# Mutating an antibody Fv against a DUF1330 domain-containing protein

Target, a DUF1330 domain-containing protein from Burkholderiales (possibly a single domain of it): MAAYAIGFITAHNTDWQKEYGEKMPAVFARHQGKVLAKSGAQKLEGDLQVGAMVVVVEFPTAEHAQAWYTDPEHEHLKQLRRTGADFDLILVNGI

Starting antibody Fv: VH: QVQLQQPGAELVKPGASVKLSCKASGYTDKYAKMNWVKQRPGQGLEWIGNVFVDNGKTNYNEKFKNKATLTVDTSSSTAYMQLSSLTSDDSAFYYCVRIDKRGLFYWGQGTLVTVSA VL: EIVMTQAAPSVPVTPGESVSISCRSSKSLLSSYGEIFLNWFLQRPGQSPQLLIYRLSNRFSGVPDRFSGSGSETAFTLRTSRVEAEDVGVYYCMQNLDYPYTFGSGTKLELK

Backbone model:
């Protein structure tokens, strides 16, 4: 069953963005992640605070998504991103 | 709350160097950068460069690359800017500006450097 | 280098009026993560600049809600409603998307 990683990112500065943007695609590809969306979200109803950039990534299985999340190169990129962004990430199983 | 302390004034002679200090107090944010900004009296603002407070990495405006040297002493939470080979064109207010991880700007009160024979 | 342009060097205003201050950039200030790295500062007479608005529209803590920022990727507006005497000073826009960081030339808000 496919799995979907949904990330909510607010960038506070730009010092991390070049390296992160250049290297993350290879990490996605290594784990068969496919970016389906990267945009701001339009609130249609409810009180969810959605002012951040939203990223949706599809993986073949939840195990692929977990392997992506724990990848050593991804760990470096997480530390880099944390110097200048807030990030919330959830994993959702497909049907 | 971050507070930045700068000396109020420095009187220096042409051809000399001066080292301006900026001491940060309050919370610590290891991802902050200390920036420096020049303002001649009655004129606009020019960014000189910055230094990462945790590791001392610097970025310089090309205009100031041979004029200013930026350093940080993490043990005392103090950033420094050395201005070399001073001329009357260097007479200005010099502000330290701490930009924290979240992109918030905190300004010092500035140091007035006067270059006079 | 990104050039920041504030075309109006001064704006006269009567207390209680609303005012808008314009700024333009020579290049988009939109990052690849959806934030626009445009900031506004007020420098009151005899003081250092102080932050008003960061990343286009976020009001800094303690700044009155009569101040707001808006804009596109290259054209920006700072608005203040019900101008008060303490709002007098020079307003600067500034970009921190790319090095070197650059400021506009400033717009002086003056009471009539």
């Amino acid at each position: 069953m496919a799995a979907y990683a949904i990330g909510f990112i607010t960038a506070h500065n730009t010092d991390w963005q070049k390296e992160y943007g250049e290297k993350m695609p290879a990490v996605f590809a290594r784990h068969q992640g496919k970016v389906l969306a990267k945009s701001g979200a339009q609130k249609l109803e409810g009180d969810l605070q959605v002012g951040a950039m939203v990223v949706v990534v599809e993986f073949p299985t939840a195990e692929h998504a977990q392997a992506w999340y724990t990848d050593p190169e991804h760990e470096h990129l997480k530390q880099l991103r944390r110097t200048g962004a807030d990030f919330d990430l959830i994993l959702v199983n497909g049907i | 709350q971050v507070q930045l302390q700068q000396p109020g004034a420095e009187l220096v002679k042409p051809g000399a160097s001066v080292k301006l200090s900026c001491k940060a107090s309050g919370y610590t944010d290891k991802y902050a950068k200390m920036n420096w900004v020049k303002q001649r009296p009655g004129q606009g603002l020019e960014w000189i460069g910055n230094v990462f407070v945790d590791n001392g990495k610097t970025n310089y405006n090309e205009k100031f690359k041979n004029k200013a040297t930026l350093t940080v002493d993490t043990s005392s939470s103090t950033a420094y800017m050395q201005l070399s080979s001073l001329t009357s064109d260097d007479s200005a207010f010099y502000y330290c500006v701490r930009i924290d991880k979240r992109g918030l700007f905190y300004w010092g009160q500035g140091t007035l450097v006067t270059v006079s024979a | 280098e990104i050039v920041m342009t504030q075309a109006a060097p001064s704006v006269p205003v009567t207390p209680g009026e609303s005012v808008s201050i314009s700024c333009r950039s020579s290049k988009s200030l939109l990052s690849s993560y959806g934030e626009i790295f445009l900031n506004w500062f007020l420098q009151r007479p005899g003081q250092s600049p102080q932050l008003l608005i960061y990343r286009l529209s976020n009001r800094f803590s303690g700044v009155p809600d009569r101040f707001s920022g808006s804009g596109s990727e290259t054209a920006f507006t700072l608005r203040t409603s019900r101008v008060e005497a303490e709002d007098v000073g020079v307003y600067y826009c500034m970009q921190n998307l790319d090095y070197p960081y650059t400021f506009g030339s400033g717009t002086k808000l003056e009471l009539k």

The site combined target strand residues (Ile9 to Ala11, Lys38, Ser39, Ala52, Met53, Asp86), the His12 to Asp15 loop, and helical residues including Trp16, Gln17 and Thr83. Numbering runs sequentially along each chain, and residues labelled heavy-chain or light-chain belong to the antibody.

All structures and binding outcomes here were computational predictions, and none was measured. Each mutant was made from, and compared with, the best design so far, called the template.

## Heavy-chain p.Lys33Tyr

Heavy-chain Lys33, in CDR-H1, formed a salt bridge with target Asp15. The tyrosine mutant ranked far worse. Its ring lay against target Asp15 and Leu80, but the bridge was gone, as were light-chain hydrogen bonds to target Gln17 and Lys38. A neutral ring probably could not replace the charge pair.

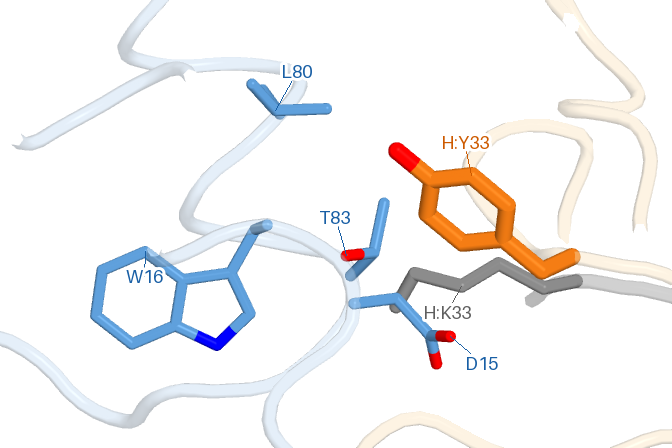
Heavy-chain p.Lys33Tyr near target Asp15, Trp16, Leu80 and Thr83, with the old binder laid onto the new pose (old side chain gray, new orange, target blue). Here and below, any dashes link polar atoms that lie close in one sampled model; the text follows the consensus of the predictions, so the two can differ.

## Light-chain p.Phe37Ile

Light-chain Phe37, in CDR-L1, covered target Ala11 through Thr14. Isoleucine underperformed by a wide margin in silico. It reached only target His12, and heavy-chain packing against target Asp15 also lapsed. This stretch seemed to need a broad, flat ring.

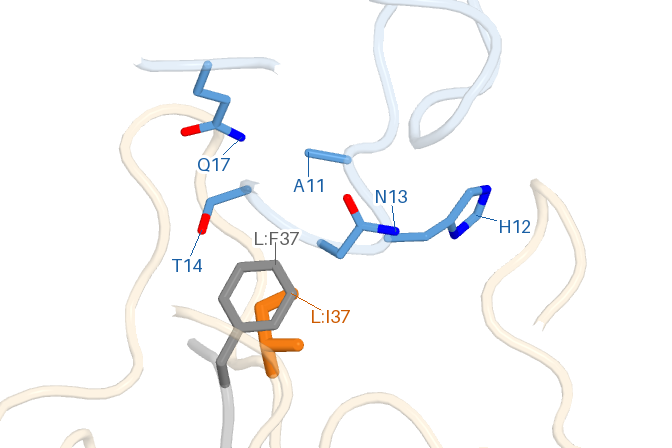
Light-chain p.Phe37Ile with target Ala11 through Thr14 and Gln17.

## Light-chain p.Ser32Leu, p.Tyr33Asn and p.Glu35Tyr

In CDR-L1, light-chain Ser32 made a backbone hydrogen bond with target Lys38, Tyr33 nestled among target Ile9, Trp16, Gln17 and Lys38, and Glu35 touched target Ala11. The triple mutant was far inferior by the score. No reliable binding pose emerged. Losing the buried ring was a plausible cause, although the mutations could not be separated.

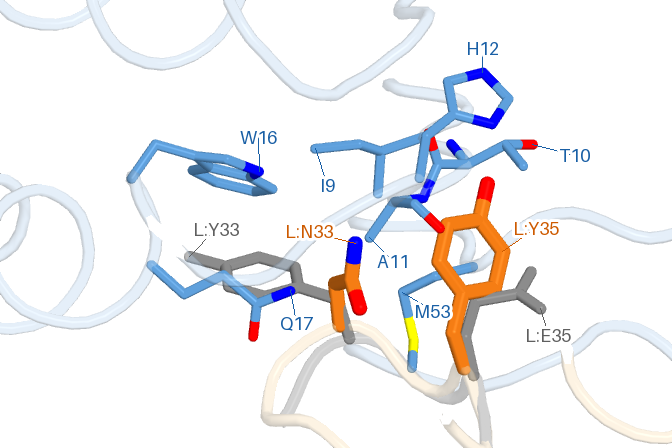
Light-chain p.Tyr33Asn and p.Glu35Tyr, laid onto the earlier design's pose, near target Ile9, Ala11, Trp16 and Gln17.

## Light-chain p.Ser32Glu

Light-chain Ser32, the backbone partner of target Lys38, was next changed alone. The mutant ranked about level, and the template stayed. Glutamate formed a salt bridge with that lysine, while light-chain Ser31 lost its hydrogen bond to target Gln17, so gain and loss may have cancelled.

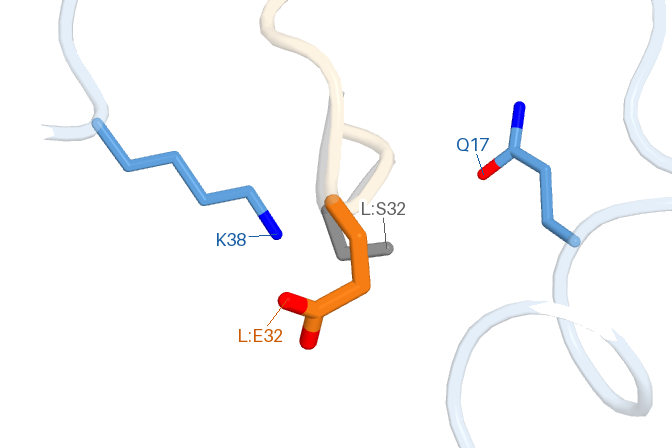
Light-chain p.Ser32Glu with target Gln17 and Lys38.

## Light-chain p.Ser31Asp

Light-chain Ser31, in CDR-L1, hydrogen-bonded to target Gln17. Aspartate outperformed it in silico, and this mutant became the template. The bond persisted with added packing against the glutamine, and light-chain Tyr33 now reached target Ala11. A carboxylate is a good acceptor for an amide's hydrogens, which may have steadied the loop.

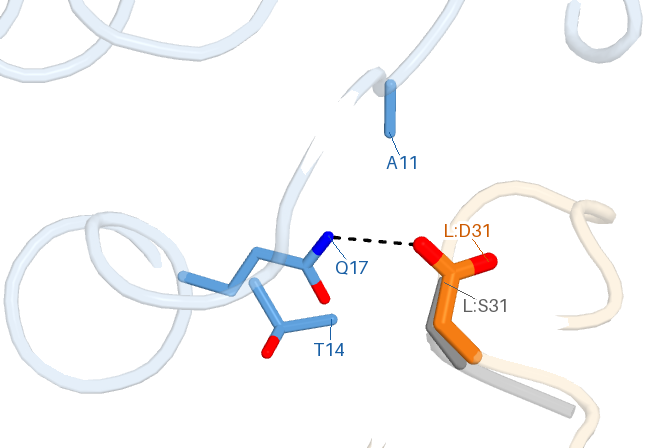
Light-chain p.Ser31Asp with target Ala11, Thr14 and Gln17.

## Light-chain p.Tyr33Thr

Light-chain Tyr33 now contacted target Ile9, Ala11, Trp16, Gln17 and Lys38. The threonine mutant ranked far worse. It touched target Ala11, Trp16 and Met53 but missed the others, and new hydrogen bonds elsewhere did not compensate. Threonine was probably too small for this largely hydrophobic pocket.

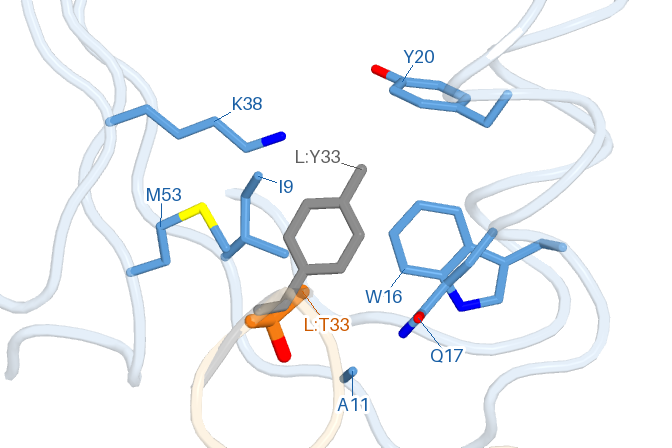
Light-chain p.Tyr33Thr among target residues including Ile9, Ala11, Trp16 and Met53.

## Heavy-chain p.Tyr31Phe

Heavy-chain Tyr31, in CDR-H1, rested against target Thr83. Phenylalanine was comparable by the score and was not adopted. It kept the same contact, suggesting that the hydroxyl contributed little.

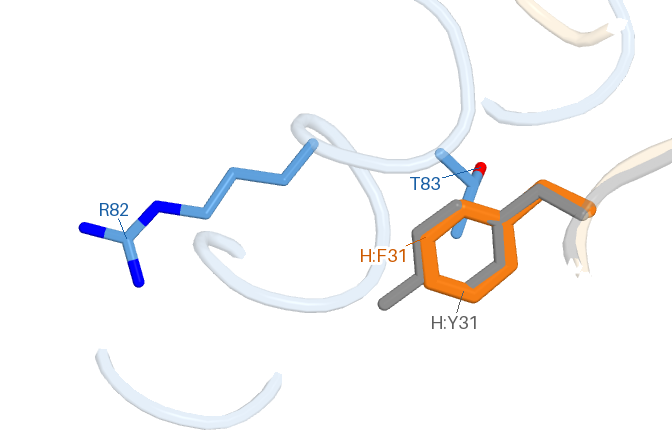
Heavy-chain p.Tyr31Phe with target Arg82 and Thr83.

## Light-chain p.Tyr33Arg

Light-chain Tyr33, in the pocket beside target Ile9 and Trp16, was changed to arginine. The mutant was far inferior by the score, and its placement on the target was uncertain. Burying a positive charge among nonpolar groups, close to target Lys38, was probably costly.

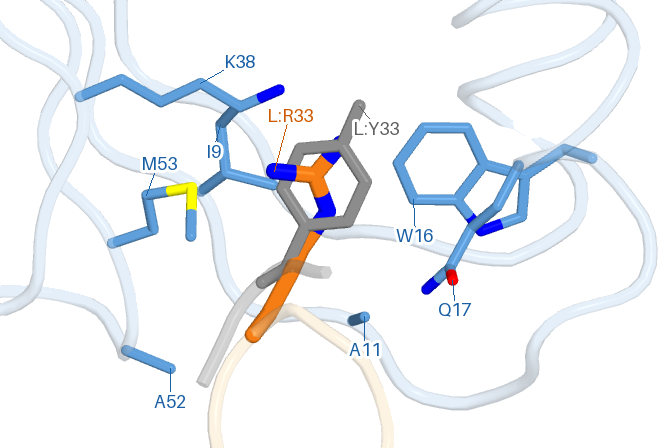
Light-chain p.Tyr33Arg with target residues including Ile9, Trp16 and Lys38.

## Light-chain p.Arg55Trp

Light-chain Arg55, in CDR-L2, lay against target His12 and hydrogen-bonded to both it and the backbone of target Ala11. Tryptophan ranked worse. It preserved the packing but neither bond, and light-chain Glu35 lost touch with target Ala11. The flexible hydrogen-bond donor apparently mattered more than bulk.

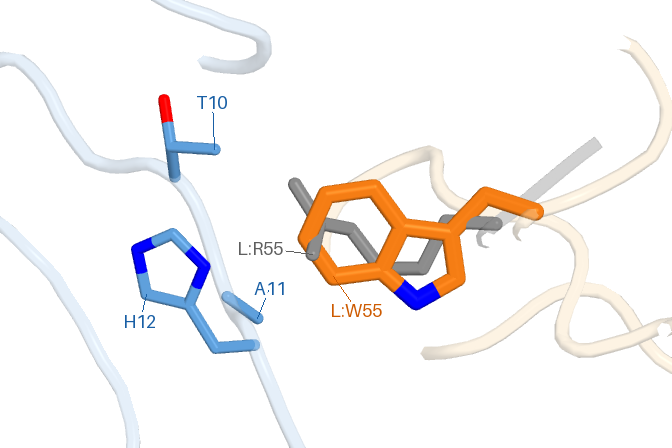
Light-chain p.Arg55Trp with target Thr10, Ala11 and His12.

## Light-chain p.Asn96Thr

Light-chain Asn96, in CDR-L3, only grazed target Thr14. The threonine mutant was superior by the score and became the template. Its own contact remained marginal, but light-chain Tyr99 gained packing against target Asp15. The benefit may have come through loop shape, since direct contacts did not explain it.

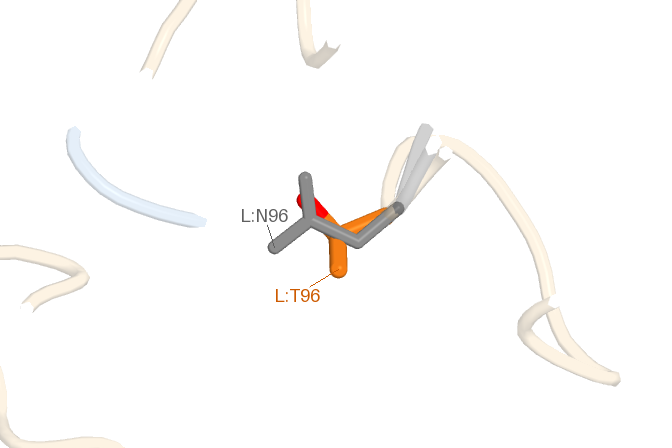
Light-chain p.Asn96Thr, with no target residue close enough to draw.

## Heavy-chain p.Arg102Lys with light-chain p.Gly34Leu and p.Leu97Phe

Heavy-chain Arg102, in CDR-H3, lay against and hydrogen-bonded to target His12, and formed a salt bridge with target Asp86. Light-chain Gly34 scarcely met target Met53, and light-chain Leu97 made a backbone hydrogen bond with target Thr14. The triple mutant ranked better, and all its mutations entered the template.

Lysine kept the bridge and packing but not the hydrogen bond, while phenylalanine kept the backbone bond. Leucine settled against target Ser39 and Met53. Light-chain Tyr33 also gained target Met53, although it and light-chain Ser32 left target Lys38. Added hydrophobic burial may have helped, but no single mutation could be credited.

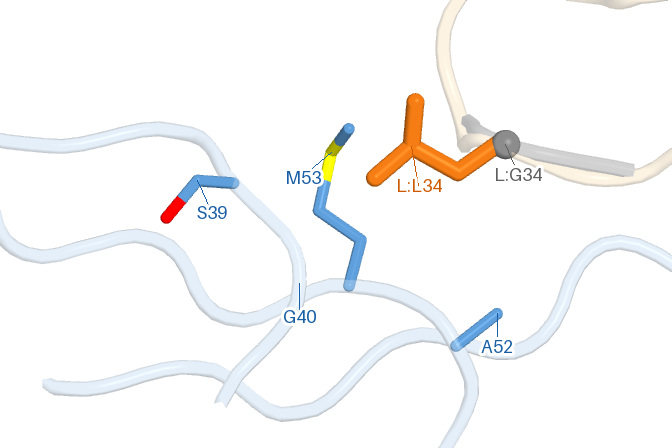
Light-chain p.Gly34Leu with target Ser39, Gly40, Ala52 and Met53.

## Heavy-chain p.Asp54Ile and p.Lys102Arg with light-chain p.Glu35Thr

Heavy-chain Asp54, in CDR-H2, had no lasting target contact, heavy-chain Lys102 engaged target His12 and Asp86, and light-chain Glu35 touched target Ala11 and Ala52. The mutant performed similarly in silico, leaving the template unchanged. Isoleucine found no partner, arginine kept the histidine contact without the salt bridge, and threonine only skimmed the alanines. Either the lost contacts mattered little or the mutations offset one another.

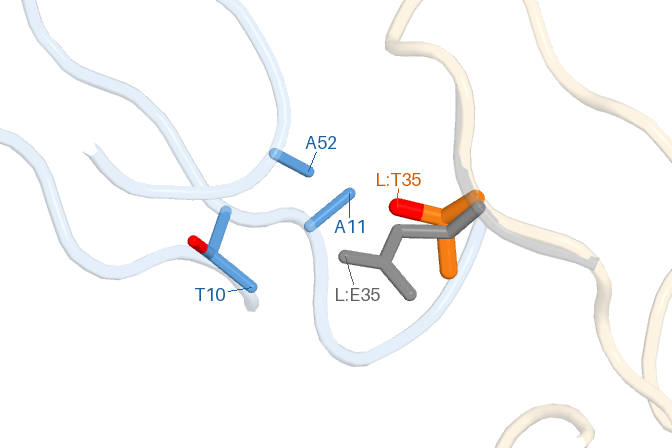
Light-chain p.Glu35Thr with target Thr10, Ala11 and Ala52.

## Heavy-chain p.Tyr31His

Heavy-chain Tyr31 still leaned on target Thr83. Histidine ranked about the same and was not retained. It preserved the contact, so this spot appeared to accept rings of differing size and polarity.

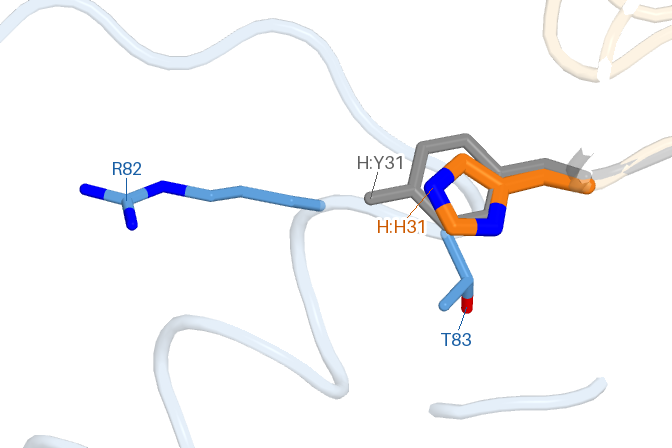
Heavy-chain p.Tyr31His with target Arg82 and Thr83.

## Light-chain p.Tyr33Met

Light-chain Tyr33 was by now surrounded by target Ile9, Ala11, Trp16, Gln17 and Met53. Methionine underperformed in silico. It held the hydrophobic contacts but lost the glutamine. Its drop was smaller than those of threonine and arginine on an earlier template, consistent with a pocket favoring nonpolar bulk, preferably a ring.

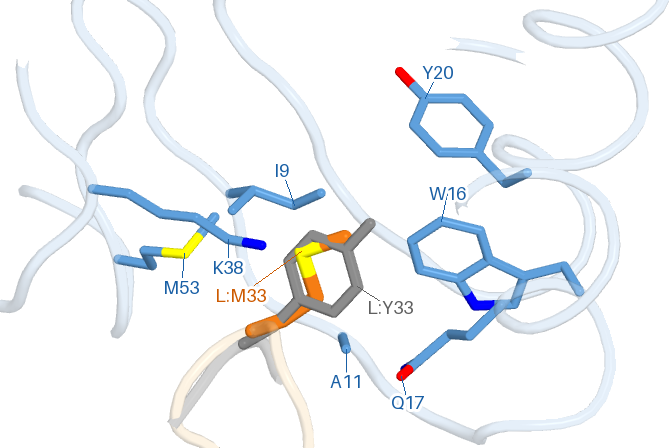
Light-chain p.Tyr33Met among target residues including Ile9, Trp16, Gln17 and Met53.

## Light-chain p.Thr96Ser

Light-chain Thr96 lay at the fringe of target Thr14. Serine was roughly equivalent by the score, and threonine stayed. The contact remained faint, suggesting that a small hydroxyl side chain sufficed without the methyl group.

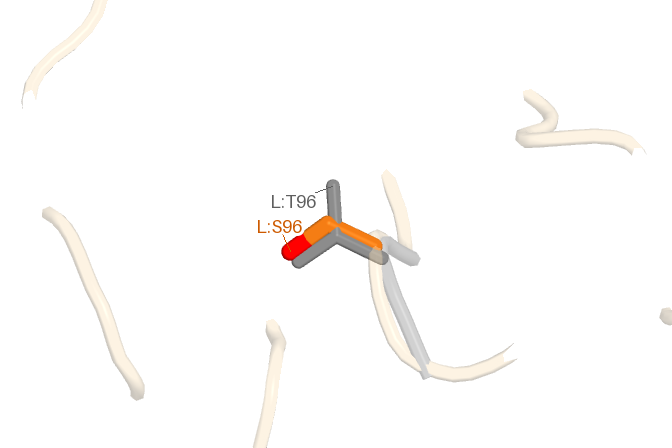
Light-chain p.Thr96Ser, with no target residue near enough to draw.

## Light-chain p.Arg55Glu, p.Tyr99Phe and p.Tyr101Phe

Light-chain Arg55 hydrogen-bonded to target Ala11 and His12. In CDR-L3, light-chain Tyr99 touched and hydrogen-bonded to target Asp15, which light-chain Tyr101 merely brushed. The triple mutant ranked far worse. Glutamate held target His12 but lost the backbone bond to Ala11. Neither phenylalanine engaged the aspartate appreciably, and heavy-chain Lys33 and Phe52 stopped packing against it. Charge reversal and hydroxyl loss could both have contributed.

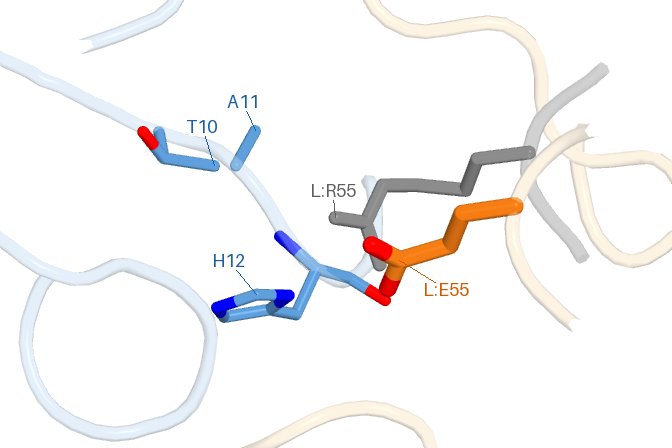
Light-chain p.Arg55Glu with target Thr10, Ala11 and His12.

## Light-chain p.Tyr99Asn

Light-chain Tyr99, whose hydroxyl could donate a hydrogen bond to target Asp15, was then changed alone. The mutant was inferior by the score. Asparagine made no steady contact, and heavy-chain packing against the aspartate again lapsed. New bonds from heavy-chain Lys101 around target Asp86 did not compensate. Asparagine was probably too short to reach.

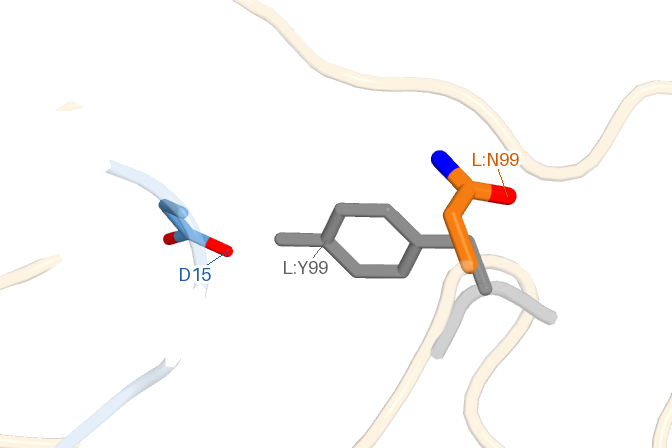
Light-chain p.Tyr99Asn with target Asp15.

## The final design

The best design carried heavy-chain p.Arg102Lys and light-chain p.Ser31Asp, p.Gly34Leu, p.Asn96Thr and p.Leu97Phe. It ranked far better than the starting Fv, and its interface was predicted with confidence.

Final sequence: VH: QVQLQQPGAELVKPGASVKLSCKASGYTDKYAKMNWVKQRPGQGLEWIGNVFVDNGKTNYNEKFKNKATLTVDTSSSTAYMQLSSLTSDDSAFYYCVRIDKKGLFYWGQGTLVTVSA VL: EIVMTQAAPSVPVTPGESVSISCRSSKSLLDSYLEIFLNWFLQRPGQSPQLLIYRLSNRFSGVPDRFSGSGSETAFTLRTSRVEAEDVGVYYCMQTFDYPYTFGSGTKLELK

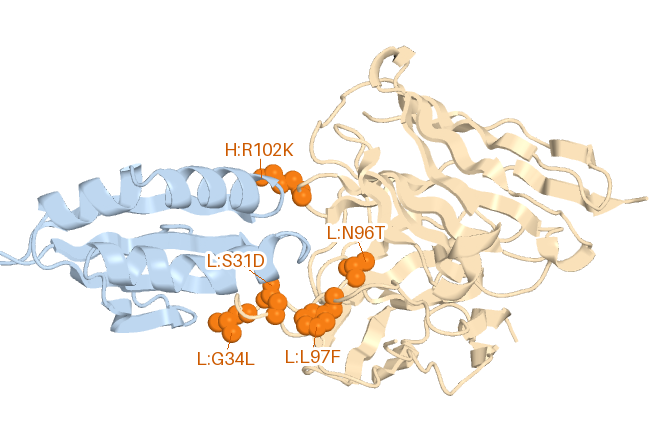
The whole final complex, with the target pale blue, the binder pale orange and side chains that differ from the start as orange spheres.

## What this target wants from a binder

The predictions favored aromatic bulk in CDR-L1, with light-chain Tyr33 in the pocket around target Ile9, Trp16 and Met53, and light-chain Phe37 across target Ala11 through Thr14. They also favored well-matched polar partners: heavy-chain Lys33 and light-chain Tyr99 for target Asp15, light-chain Arg55 for target Ala11 and His12, and light-chain Asp31 for target Gln17.

A small hydroxyl side chain suited light-chain position 96, whereas heavy-chain position 31 accepted every ring tried. Light-chain Leu34 and Phe97 and heavy-chain Lys102 were supported only as a group.

The predictions argued against shrinking either CDR-L1 ring, putting a positive charge in the hydrophobic pocket, or giving up the charge and hydrogen bonds that held target Asp15 and the Ala11 backbone.